# Editing a nanobody against a bacterial cupin domain-containing protein

The target is a cupin domain-containing protein from bacteria.

Target sequence: MAGYYVDIEKRTRENKNFREVLFTGQLIQLVVMSLKPGEEIGLETYVDTDQYISVEDGNGKAIVDEIVYELKPGSALVIPAGTEYNIINTSTTEALKLSTVYIPPDYAEGTIDRTKSEGIGYGRGPDN

Starting nanobody, numbered sequentially along the chain: EVQLVESGGGLVQAGGSLRLSCVASGITISNNKMAWYRQPPGNERDWVATILYDWIKYADSVKGRFTVSRDNAKNTLYLQMNSLEPEDTATYYCWDKTERIWGQGTLVTVSS

Predicted structure:
């Protein structure tokens, strides 16, 4: 398998989908996300997947367990498996643009969720 | 028709062993993220273990006692359960996270 190359900053800024899987390796998965003004990922916990989340554009906050972090372009966040978290776009006018790496993959290869409601149930545990 | 069918459950004394099987039909599970969950009587489903290729992760409560494996030629996922305790009593479910399909479950009862 050849590697995967992308201008991640540009691709993330251009993405309008709530979630889009860009590349699925055996043990790593690259995803881009866009949260509309005021939108949030929603409180969740991945029991078996670590995440690295990078902010490419926009502003927001992350709640990781009980700790609040301010998010701005250049912010990065590592969320270990089993850690409860949420990401909230705090802007009323601009999207929050995220690139995310899942270790190991969590979504089906090539998943595109145009809206948050399309994403419910695909990448979450059976009780969520 | 896509199905996951668990088998191998039963009654066993504490300290005993059981091997559960999950046979997939209508899909190929060799490249899928597969998991075992269990639901103790009157409780929510709890995650037990996940396997994806050679990557395997276990819940702390079963680490060292349970082993997940897969036989791709038989399209089957296994859970070897050793040193069973009464707290392991539950209905055990196979979960294909990639296809989002549950099996029907197999009951394991561990008597003291």
């Amino acid at each position: 398998m050849a590697g995967y190359y992308v201008d991640i900053e540009k691709r993330t800024r251009e993405n309008k989908n709530f979630r889009e899987v860009l590349f699925t390796g055996q043990l790593i998965q690259l995803v881009v996300m866009s949260l509309k003004p005021g939108e949030e990922i929603g409180l969740e916990t991945y029991v078996d997947t670590d995440q690295y989340i990078s902010v490419e554009d926009g502003n927001g906050k992350a709640i990781v367990d009980e700790i609040v972090y301010e998010l701005k372009p250049g912010s990065a966040l590592v969320i270990p498996a089993g850690t409860e978290y949420n990401i909230i776009n705090t802007s009323t006018t601009e999207a929050l643009k995220l690139s995310t790496v899942y270790i190991p993959p969590d979504y089906a290869e090539g998943t595109i969720d145009r809206t948050k409601s399309e994403g419910i149930g695909y990448g979450r545990g059976p009780d969520n | 028709e896509v199905q996951l069918v668990e088998s191998g459950g039963g009654l066993v004394q504490a300290g005993g062993s059981l091997r559960l099987s999950c046979v997939a039909s209508g899909i190929t599970i060799s490249n899928n993220k597969m998991a075992w969950y269990r639901q103790p009587p009157g409780n929510e489903r709890d995650w037990v273990a996940t396997i994806l290729y050679d990557w395997i992760k276990y819940a702390d409560s079963v680490k060292g006692r349970f082993t997940v494996s897969r036989d791709n030629a038989k399209n089957t996922l296994y859970l070897q359960m050793n040193s069973l305790e009464p707290e392991d009593t539950a209905t055990y479910y196979c979960w294909d996270k990639t296809e989002r399909i549950w099996g029907q479950g197999t009951l394991v009862t561990v008597s003291s």

Every structure and every effect on binding described here comes from computational prediction rather than measurement.

## Around the target's Gln26 and Asp48

The first candidate changes the binder's Tyr53 to Phe and Thr98 to Val, and it is predicted to be deleterious. In the starting design, Tyr53 in CDR2 rests against the target's Gln26, while Thr98 in CDR3 only grazes the target's Ala108. Each edit removes a hydroxyl and keeps roughly the same shape, yet the model no longer places the binder with confidence. There are no reliable new contacts to show which edit matters, and the starting design remains the best so far.

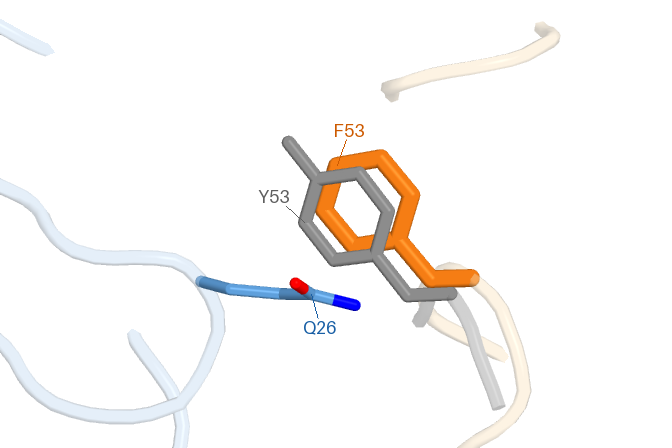
The binder's Tyr53 to Phe edit beside the target's Gln26, with the old side chain gray, the new one orange and target residues blue. In every panel, a dashed line is a polar contact in that particular model; the text counts only contacts that most of the models share.

Changing Lys33 to His and Tyr53 to His is predicted to be strongly deleterious. The binder's Lys33, in CDR1, forms salt bridges with the target's Asp48 and Asp106 and hydrogen bonds to the target's Thr49 and Pro105 backbone. Histidine is shorter and mostly uncharged at neutral pH, so it is probably a poor substitute between carboxylates. That is an inference, since the binding mode is uncertain and the ring beside the target's Gln26 changes too.

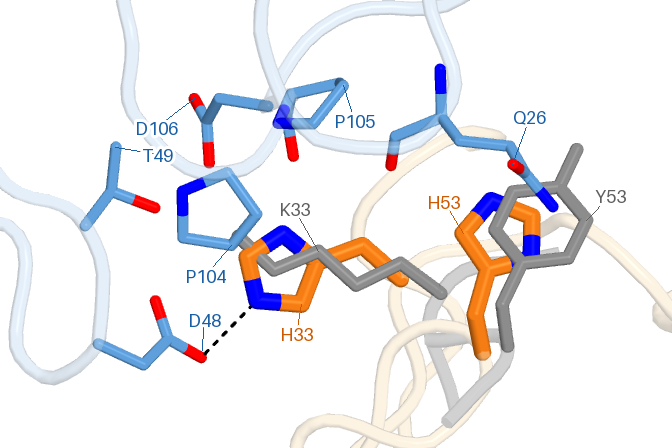
Lys33 to His and Tyr53 to His, with the target's Gln26, Asp48, Thr49, Pro105 and Asp106.

## CDR3 and the target loop from Pro105 to Ala108

Thr98 to Phe, made alone, is predicted to be beneficial. Where the threonine hardly reaches the target's Ala108, the phenyl ring lies along the target's Pro105, Asp106, Tyr107 and Ala108. The binder's framework Arg45 also comes into contact with the target's Pro126. A broad nonpolar ring suits a surface made of proline, tyrosine and alanine, and the gain probably comes from covering a patch that was nearly unused. This candidate becomes the best design so far.

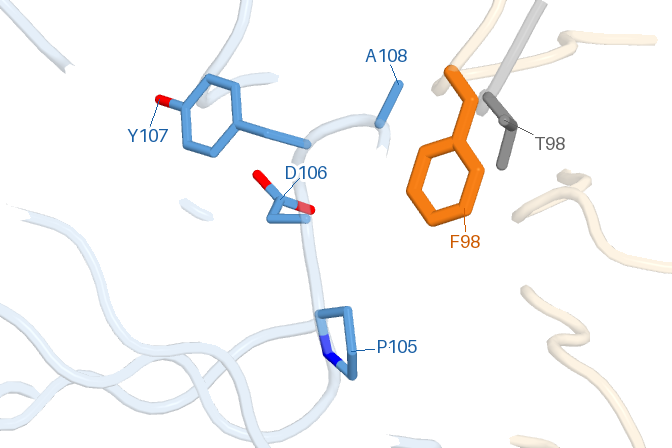
Thr98 to Phe, with the target's Pro105, Asp106, Tyr107 and Ala108.

The next candidate takes Leu52 to Val and Phe98 to Leu, and the predicted effect is strongly deleterious. The binder's Leu52, in CDR2, touches the target's Pro104 and Pro105, whereas valine reaches only Pro104. Leu98 keeps only the target's Ala108 from the stretch the ring covered. Elsewhere, the binder's Trp95 gains a contact with the target's Pro126, but Arg45, Trp55 and Arg100 each lose one. Both new side chains are hydrophobic, so the likely problem is reach: neither touches the target's Pro105.

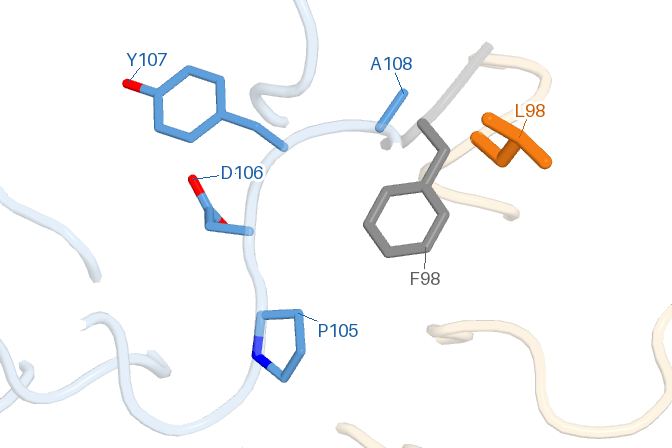
Phe98 to Leu, with the target's Pro105 through Ala108.

Leu52 to Lys with Phe98 to Tyr is also predicted to be strongly deleterious. The model finds no dependable arrangement of the two proteins, so the new contacts are unknown. Lysine would bring a charge to the target's Pro104 and Pro105, and tyrosine would add a hydroxyl to a ring already lying against the target loop. Either could be costly, and Leu52 and Phe98 stay.

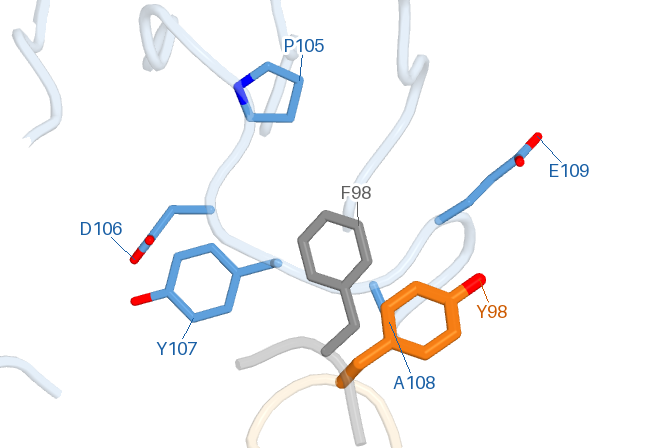
Phe98 to Tyr, with the target's Pro105 through Glu109.

Two CDR3 edits, Lys97 to His and Glu99 to Asp, are together predicted to be beneficial. The binder's Lys97 forms a salt bridge with the target's Asp106. His97 instead sits against that residue and hydrogen bonds to both its side chain and its backbone. Position 99 has no lasting contact as either acid, and the binder's Arg45 leaves the target's Pro126.

A compact ring that engages the aspartate closely may be worth more than a flexible charge, especially with the binder's Lys33 already paired to it. Asp99 could also help indirectly, so the gain belongs to the pair, and both edits are carried forward.

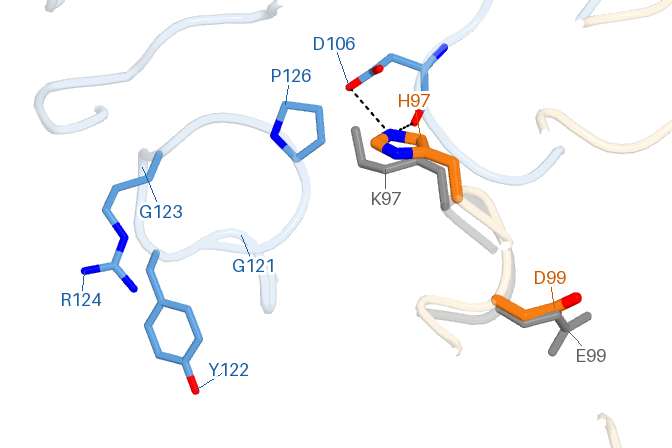
Lys97 to His and Glu99 to Asp, with the target's Asp106, Gly121 through Arg124 and Pro126.

## The target's Pro104, Pro105 and neighbouring aspartates

The prediction for Leu52 to Met with Tyr53 to Leu is deleterious. The binder's Met52 keeps the contact with the target's Pro105 but gives up Pro104, and Leu53 still meets the target's Gln26, as the tyrosine does. Trading a branched side chain for a flexible one, and a flat ring for a smaller aliphatic group, may loosen the fit even where the partners stay much the same.

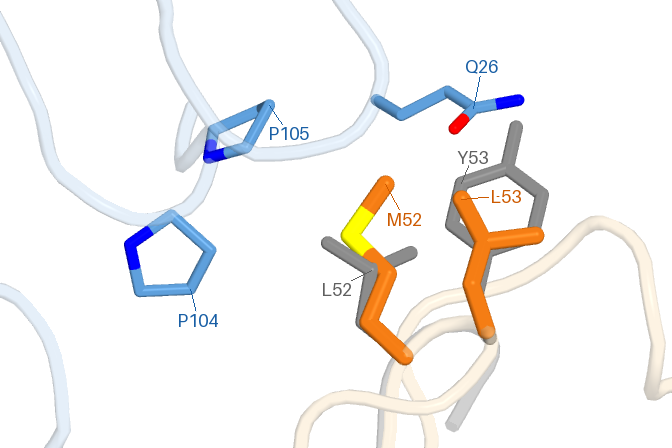
Leu52 to Met and Tyr53 to Leu, with the target's Gln26, Pro104 and Pro105.

Lys33 to Arg is a single edit that preserves the charge, and it is predicted to be strongly deleterious. Arginine makes the same salt bridges with the target's Asp48 and Asp106, and the same hydrogen bonds to the target's Thr49 and Pro105 backbone. The contacts therefore do not explain the result. The wide, flat guanidinium group may fit poorly where lysine's small ammonium group sits comfortably. In any case, positive charge alone is not enough here.

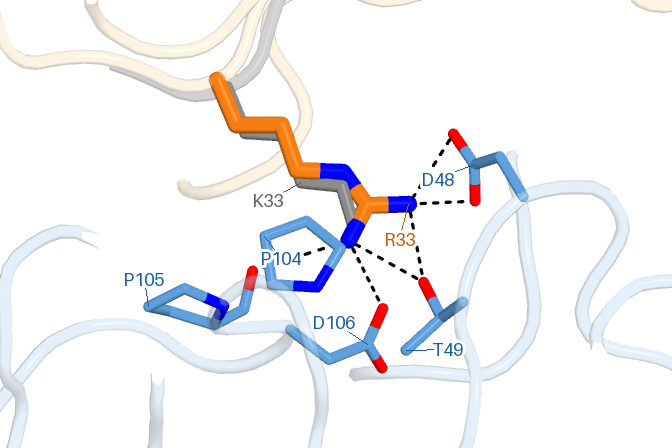
Lys33 to Arg, with the target's Asp48, Thr49, Pro104, Pro105 and Asp106.

A candidate with Trp55 to Met and His97 to Tyr is predicted to be strongly deleterious. The binder's Trp55, in CDR2, spans the target's Leu27, Asp48 and Pro104, and methionine keeps only Pro104. Tyr97 abandons the target's Asp106 to touch and hydrogen bond with Asp48. The binder's Lys57 gains a hydrogen bond to the backbone of that same Asp48, while Phe98 slips off the target's Pro105. The new bonds apparently fail to make up for the looser hold on the target's Asp106 loop and the smaller footprint at position 55.

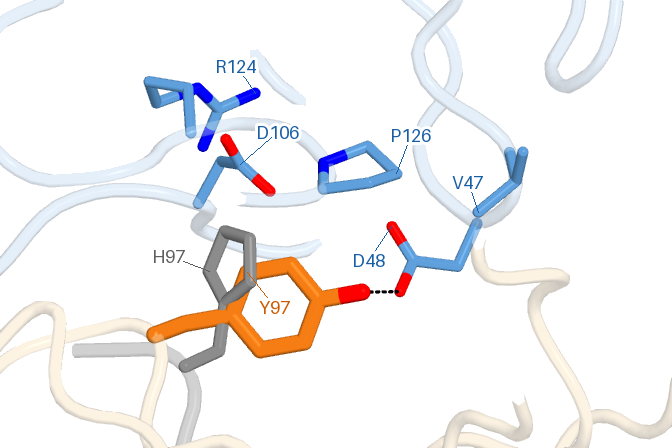
His97 to Tyr, with the target's Val47, Asp48, Asp106, Arg124 and Pro126.

Changing Asp54 to Ser and Trp55 to Phe is predicted to be beneficial. The binder's Asp54 has no persistent contact, and serine just brushes the target's Leu27. Phe55 gives up the tryptophan's contact with that leucine but, unlike methionine, stays against both the target's Asp48 and Pro104. With so little contact gained, the reason is not obvious. A smaller ring may seat better, or removing a negative charge may help near an acidic site. The two edits enter the best design so far together.

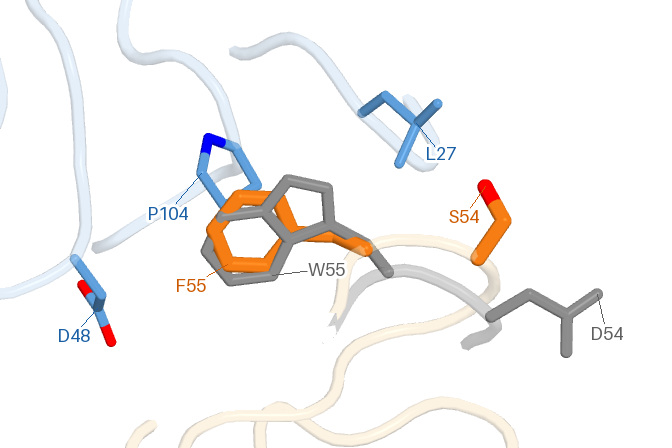
Trp55 to Phe and Asp54 to Ser, with the target's Leu27, Asp48 and Pro104.

## CDR2 and the surface from the target's Gln26 to Asp48

For Lys33 to Tyr with Lys57 to Pro, the prediction is strongly deleterious, and the binder's position on the target becomes uncertain. Both of these binder lysines contact the target's Asp48, Lys33 through a salt bridge and Lys57, in CDR2, by lying against it. The candidate removes both positive charges and puts a bulky ring where even arginine is poorly tolerated, which plausibly undoes this part of the interface.

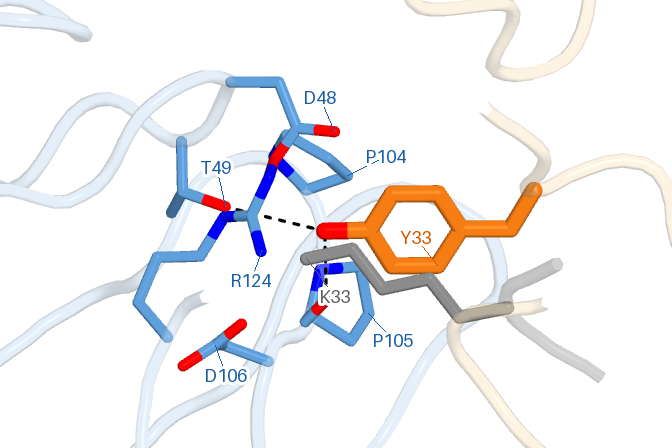
Lys33 to Tyr, with the target's Asp48, Thr49, Pro104 through Asp106 and Arg124.

Leu52 to Phe with Ser54 to Leu is predicted to be deleterious. In the best design so far, the binder's Leu52 touches only the target's Pro105, and phenylalanine keeps that contact while adding the target's Gln26. Leu54 loses serine's faint touch on the target's Leu27, and the binder's Trp95 comes away from the target's Pro126. The larger ring may shift the binder, or Leu54 may leave hydrophobic surface without a partner. An added contact does not guarantee a better design.

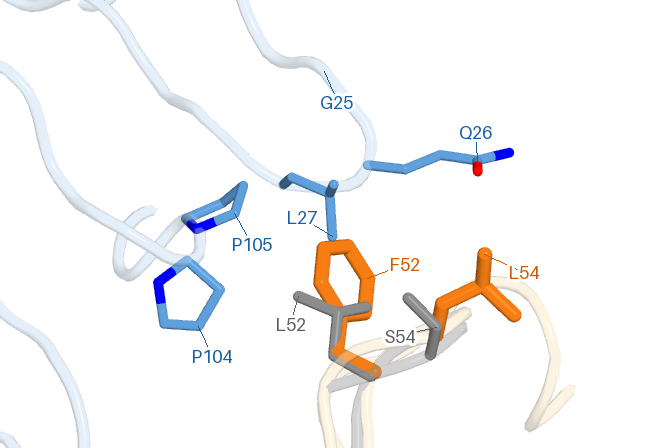
Leu52 to Phe and Ser54 to Leu, with the target's Gly25, Gln26, Leu27, Pro104 and Pro105.

The combination of Tyr53 to Asn and His97 to Lys has a deleterious predicted effect. The binder's Asn53 trades the ring's contact with the target's Gln26 for a hydrogen bond to its backbone. Lys97 restores the salt bridge to the target's Asp106, keeps a bond to its backbone and touches the target's Tyr122, while the binder's Leu52 regains the target's Pro104. These look like reasonable contacts, but both rings lose their close fit against the target. The result agrees with a preference for His97 without isolating it.

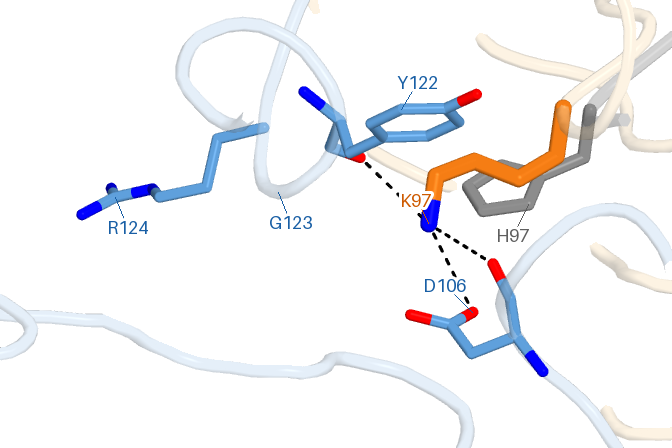
His97 to Lys, with the target's Asp106, Tyr122, Gly123 and Arg124.

On its own, Lys57 to Pro is predicted to be strongly deleterious. The binder's lysine lies against the target's Asp48, which proline scarcely reaches. The effect spreads: the binder's Phe55 also loses Asp48 and Phe98 loses the target's Pro105, although Leu52 picks up the target's Pro104. The long, positive side chain probably helps seat CDR2 beside the aspartate even without a salt bridge, and proline may additionally distort the backbone.

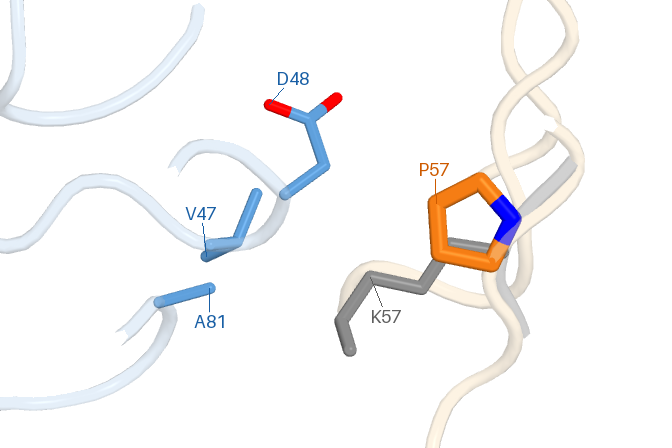
Lys57 to Pro, with the target's Val47, Asp48 and Ala81.

Thr50 to Met with Lys57 to His is likewise predicted to be strongly deleterious. The binder's Thr50, in CDR2, touches the target's Asp48 and hydrogen bonds to it, and methionine keeps the contact without the bond. His57 makes only glancing contact with that aspartate. The binder's Phe55 loses it too, and Arg100 no longer rests on the target's Gly121. A carboxylate enclosed by a binder needs polar partners, and these edits appear to take away that support.

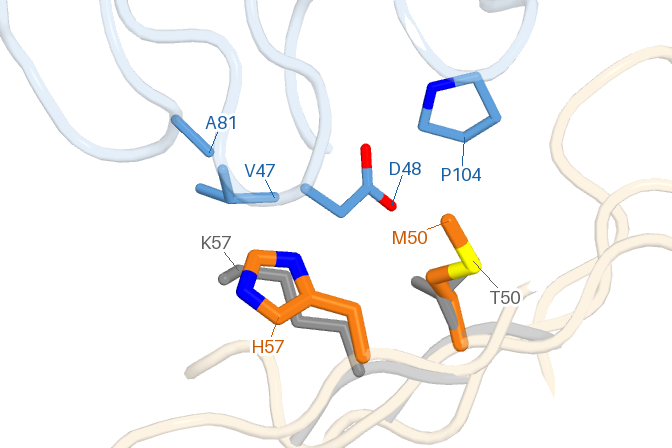
Lys57 to His and Thr50 to Met, with the target's Val47, Asp48, Ala81 and Pro104.

## The CDR3 and CDR2 edges of the interface

A deleterious effect is predicted for Phe98 to Trp with Arg100 to Ala. The binder's Trp98 still covers the target's Pro105, Asp106 and Tyr107 but misses Ala108. Arg100, in CDR3, lies along the target's Gly121 and Tyr122 and hydrogen bonds to the Gly121 backbone, whereas alanine merely skims the target's Arg124. The binder's Phe55 also loses the target's Asp48. The larger ring adds no coverage, and the short side chain probably gives up a useful hold on the target's C-terminal loop.

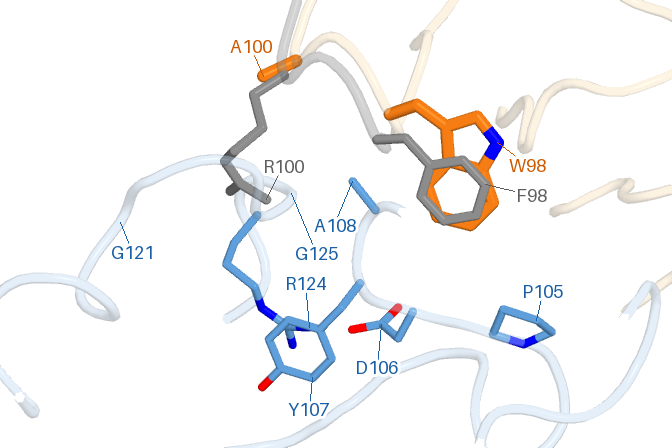
Phe98 to Trp and Arg100 to Ala, with the target's Pro105 through Ala108, Gly121, Arg124 and Gly125.

Phe55 to Leu with Phe98 to Tyr is predicted to be strongly deleterious. The binder's Leu55 keeps the target's Pro104 but loses Asp48, much as methionine does. Tyr98 retains the target's Tyr107 and Ala108 but leaves Pro105 and Asp106, perhaps shifting to accommodate its hydroxyl. The binder's Lys57 gains a hydrogen bond to the target's Asp48 backbone and His97 touches the target's Arg124, apparently too little to offset the reduced coverage around both aspartates.

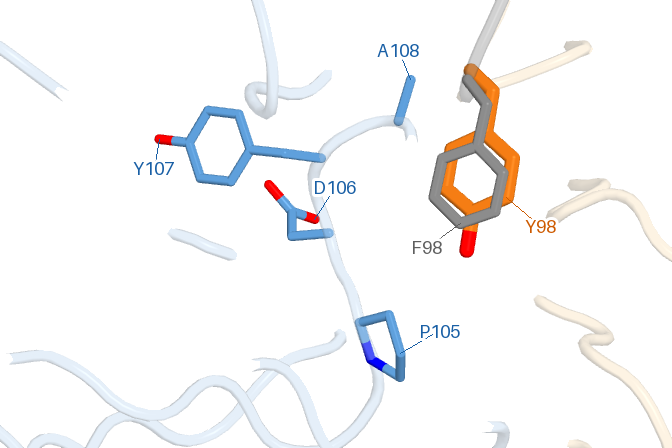
Phe98 to Tyr, with the target's Pro105, Asp106, Tyr107 and Ala108.

The candidate carrying Phe98 to Leu and Arg100 to Ile is predicted to be strongly deleterious, and its modelled complex is too uncertain to interpret. The binder's Leu98 covered little of the target's Pro105 to Ala108 stretch when tried earlier, and an isoleucine side chain cannot hydrogen bond to the target's Gly121. CDR3 may therefore lose its hold on both target loops at once.

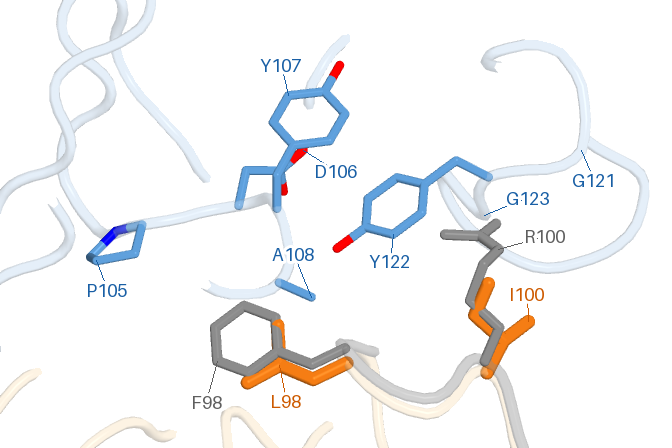
Phe98 to Leu and Arg100 to Ile, with the target's Pro105 through Ala108 and Gly121 through Gly123.

Changing Tyr53 to Ile and Lys57 to Gly is predicted to be strongly deleterious. The binder's Ile53 still meets the target's Gln26, but Gly57 has no stable contact in place of lysine's with the target's Asp48. The binder's Phe55, Phe98 and Arg100 lose the target's Asp48, Pro105 and Tyr122, respectively. The resemblance to the proline candidate suggests that the missing lysine side chain matters, although Ile53 may contribute.

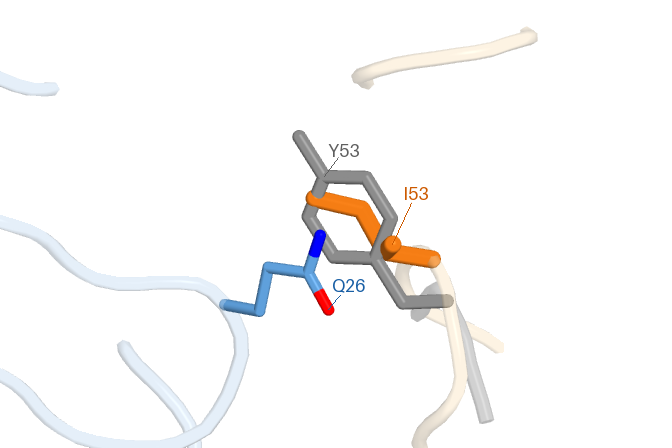
Tyr53 to Ile, with the target's Gln26.

## What this target wants from a binder

The best design overall carries Asp54 to Ser, Trp55 to Phe, Lys97 to His, Thr98 to Phe and Glu99 to Asp. Together these edits are predicted to be strongly beneficial relative to the start, and the interface is modelled with confidence.

Final sequence: EVQLVESGGGLVQAGGSLRLSCVASGITISNNKMAWYRQPPGNERDWVATILYSFIKYADSVKGRFTVSRDNAKNTLYLQMNSLEPEDTATYYCWDHFDRIWGQGTLVTVSS

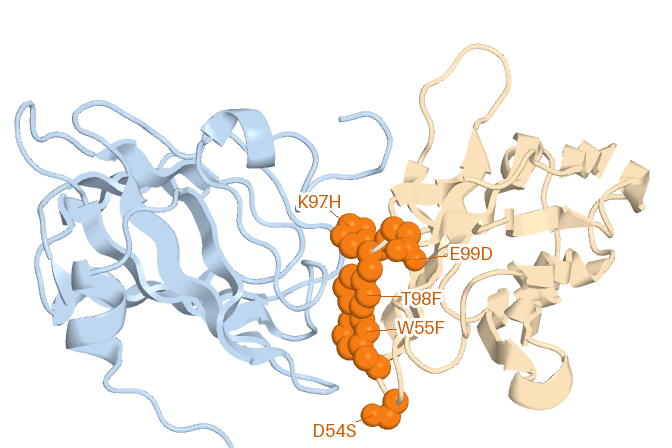
The whole final complex, with the target pale blue, the binder pale orange and the side chains that differ from the start as orange spheres.

The predictions favor precise polar partners for the target's Asp48 and Asp106. The binder's Lys33 bridges them, Thr50 and Lys57 support Asp48, and His97 hydrogen bonds to Asp106. The evidence is most direct for the two lysines, each of which was replaced alone at a large predicted cost.

Around this centre, they favor side chains that cover the target's loops. The binder's Phe98, the only predicted gain traced to a single edit, lies across the target's Pro105 to Ala108. Position 55 appears to need an aromatic ring reaching the target's Asp48 and Pro104, with phenylalanine and a small, neutral Ser54 the preferred pair. The binder's Leu52 on the target's Pro105, Tyr53 on Gln26 and Arg100 on Gly121 and Tyr122 are worth keeping, though they were only ever changed alongside other edits. The binder's Trp47 rests against the target's Val47 and Asp48, and its Tyr37, Trp95 and Trp102 surround the target's Pro126; none of these was varied.

The predictions argue against replacing the binder's Lys33, even with arginine, shortening Lys57, putting aliphatic side chains at 55 or 98, or enlarging Phe98. They also give little reward for new hydrogen bonds that come at the expense of a close fit around the target's aspartates and prolines.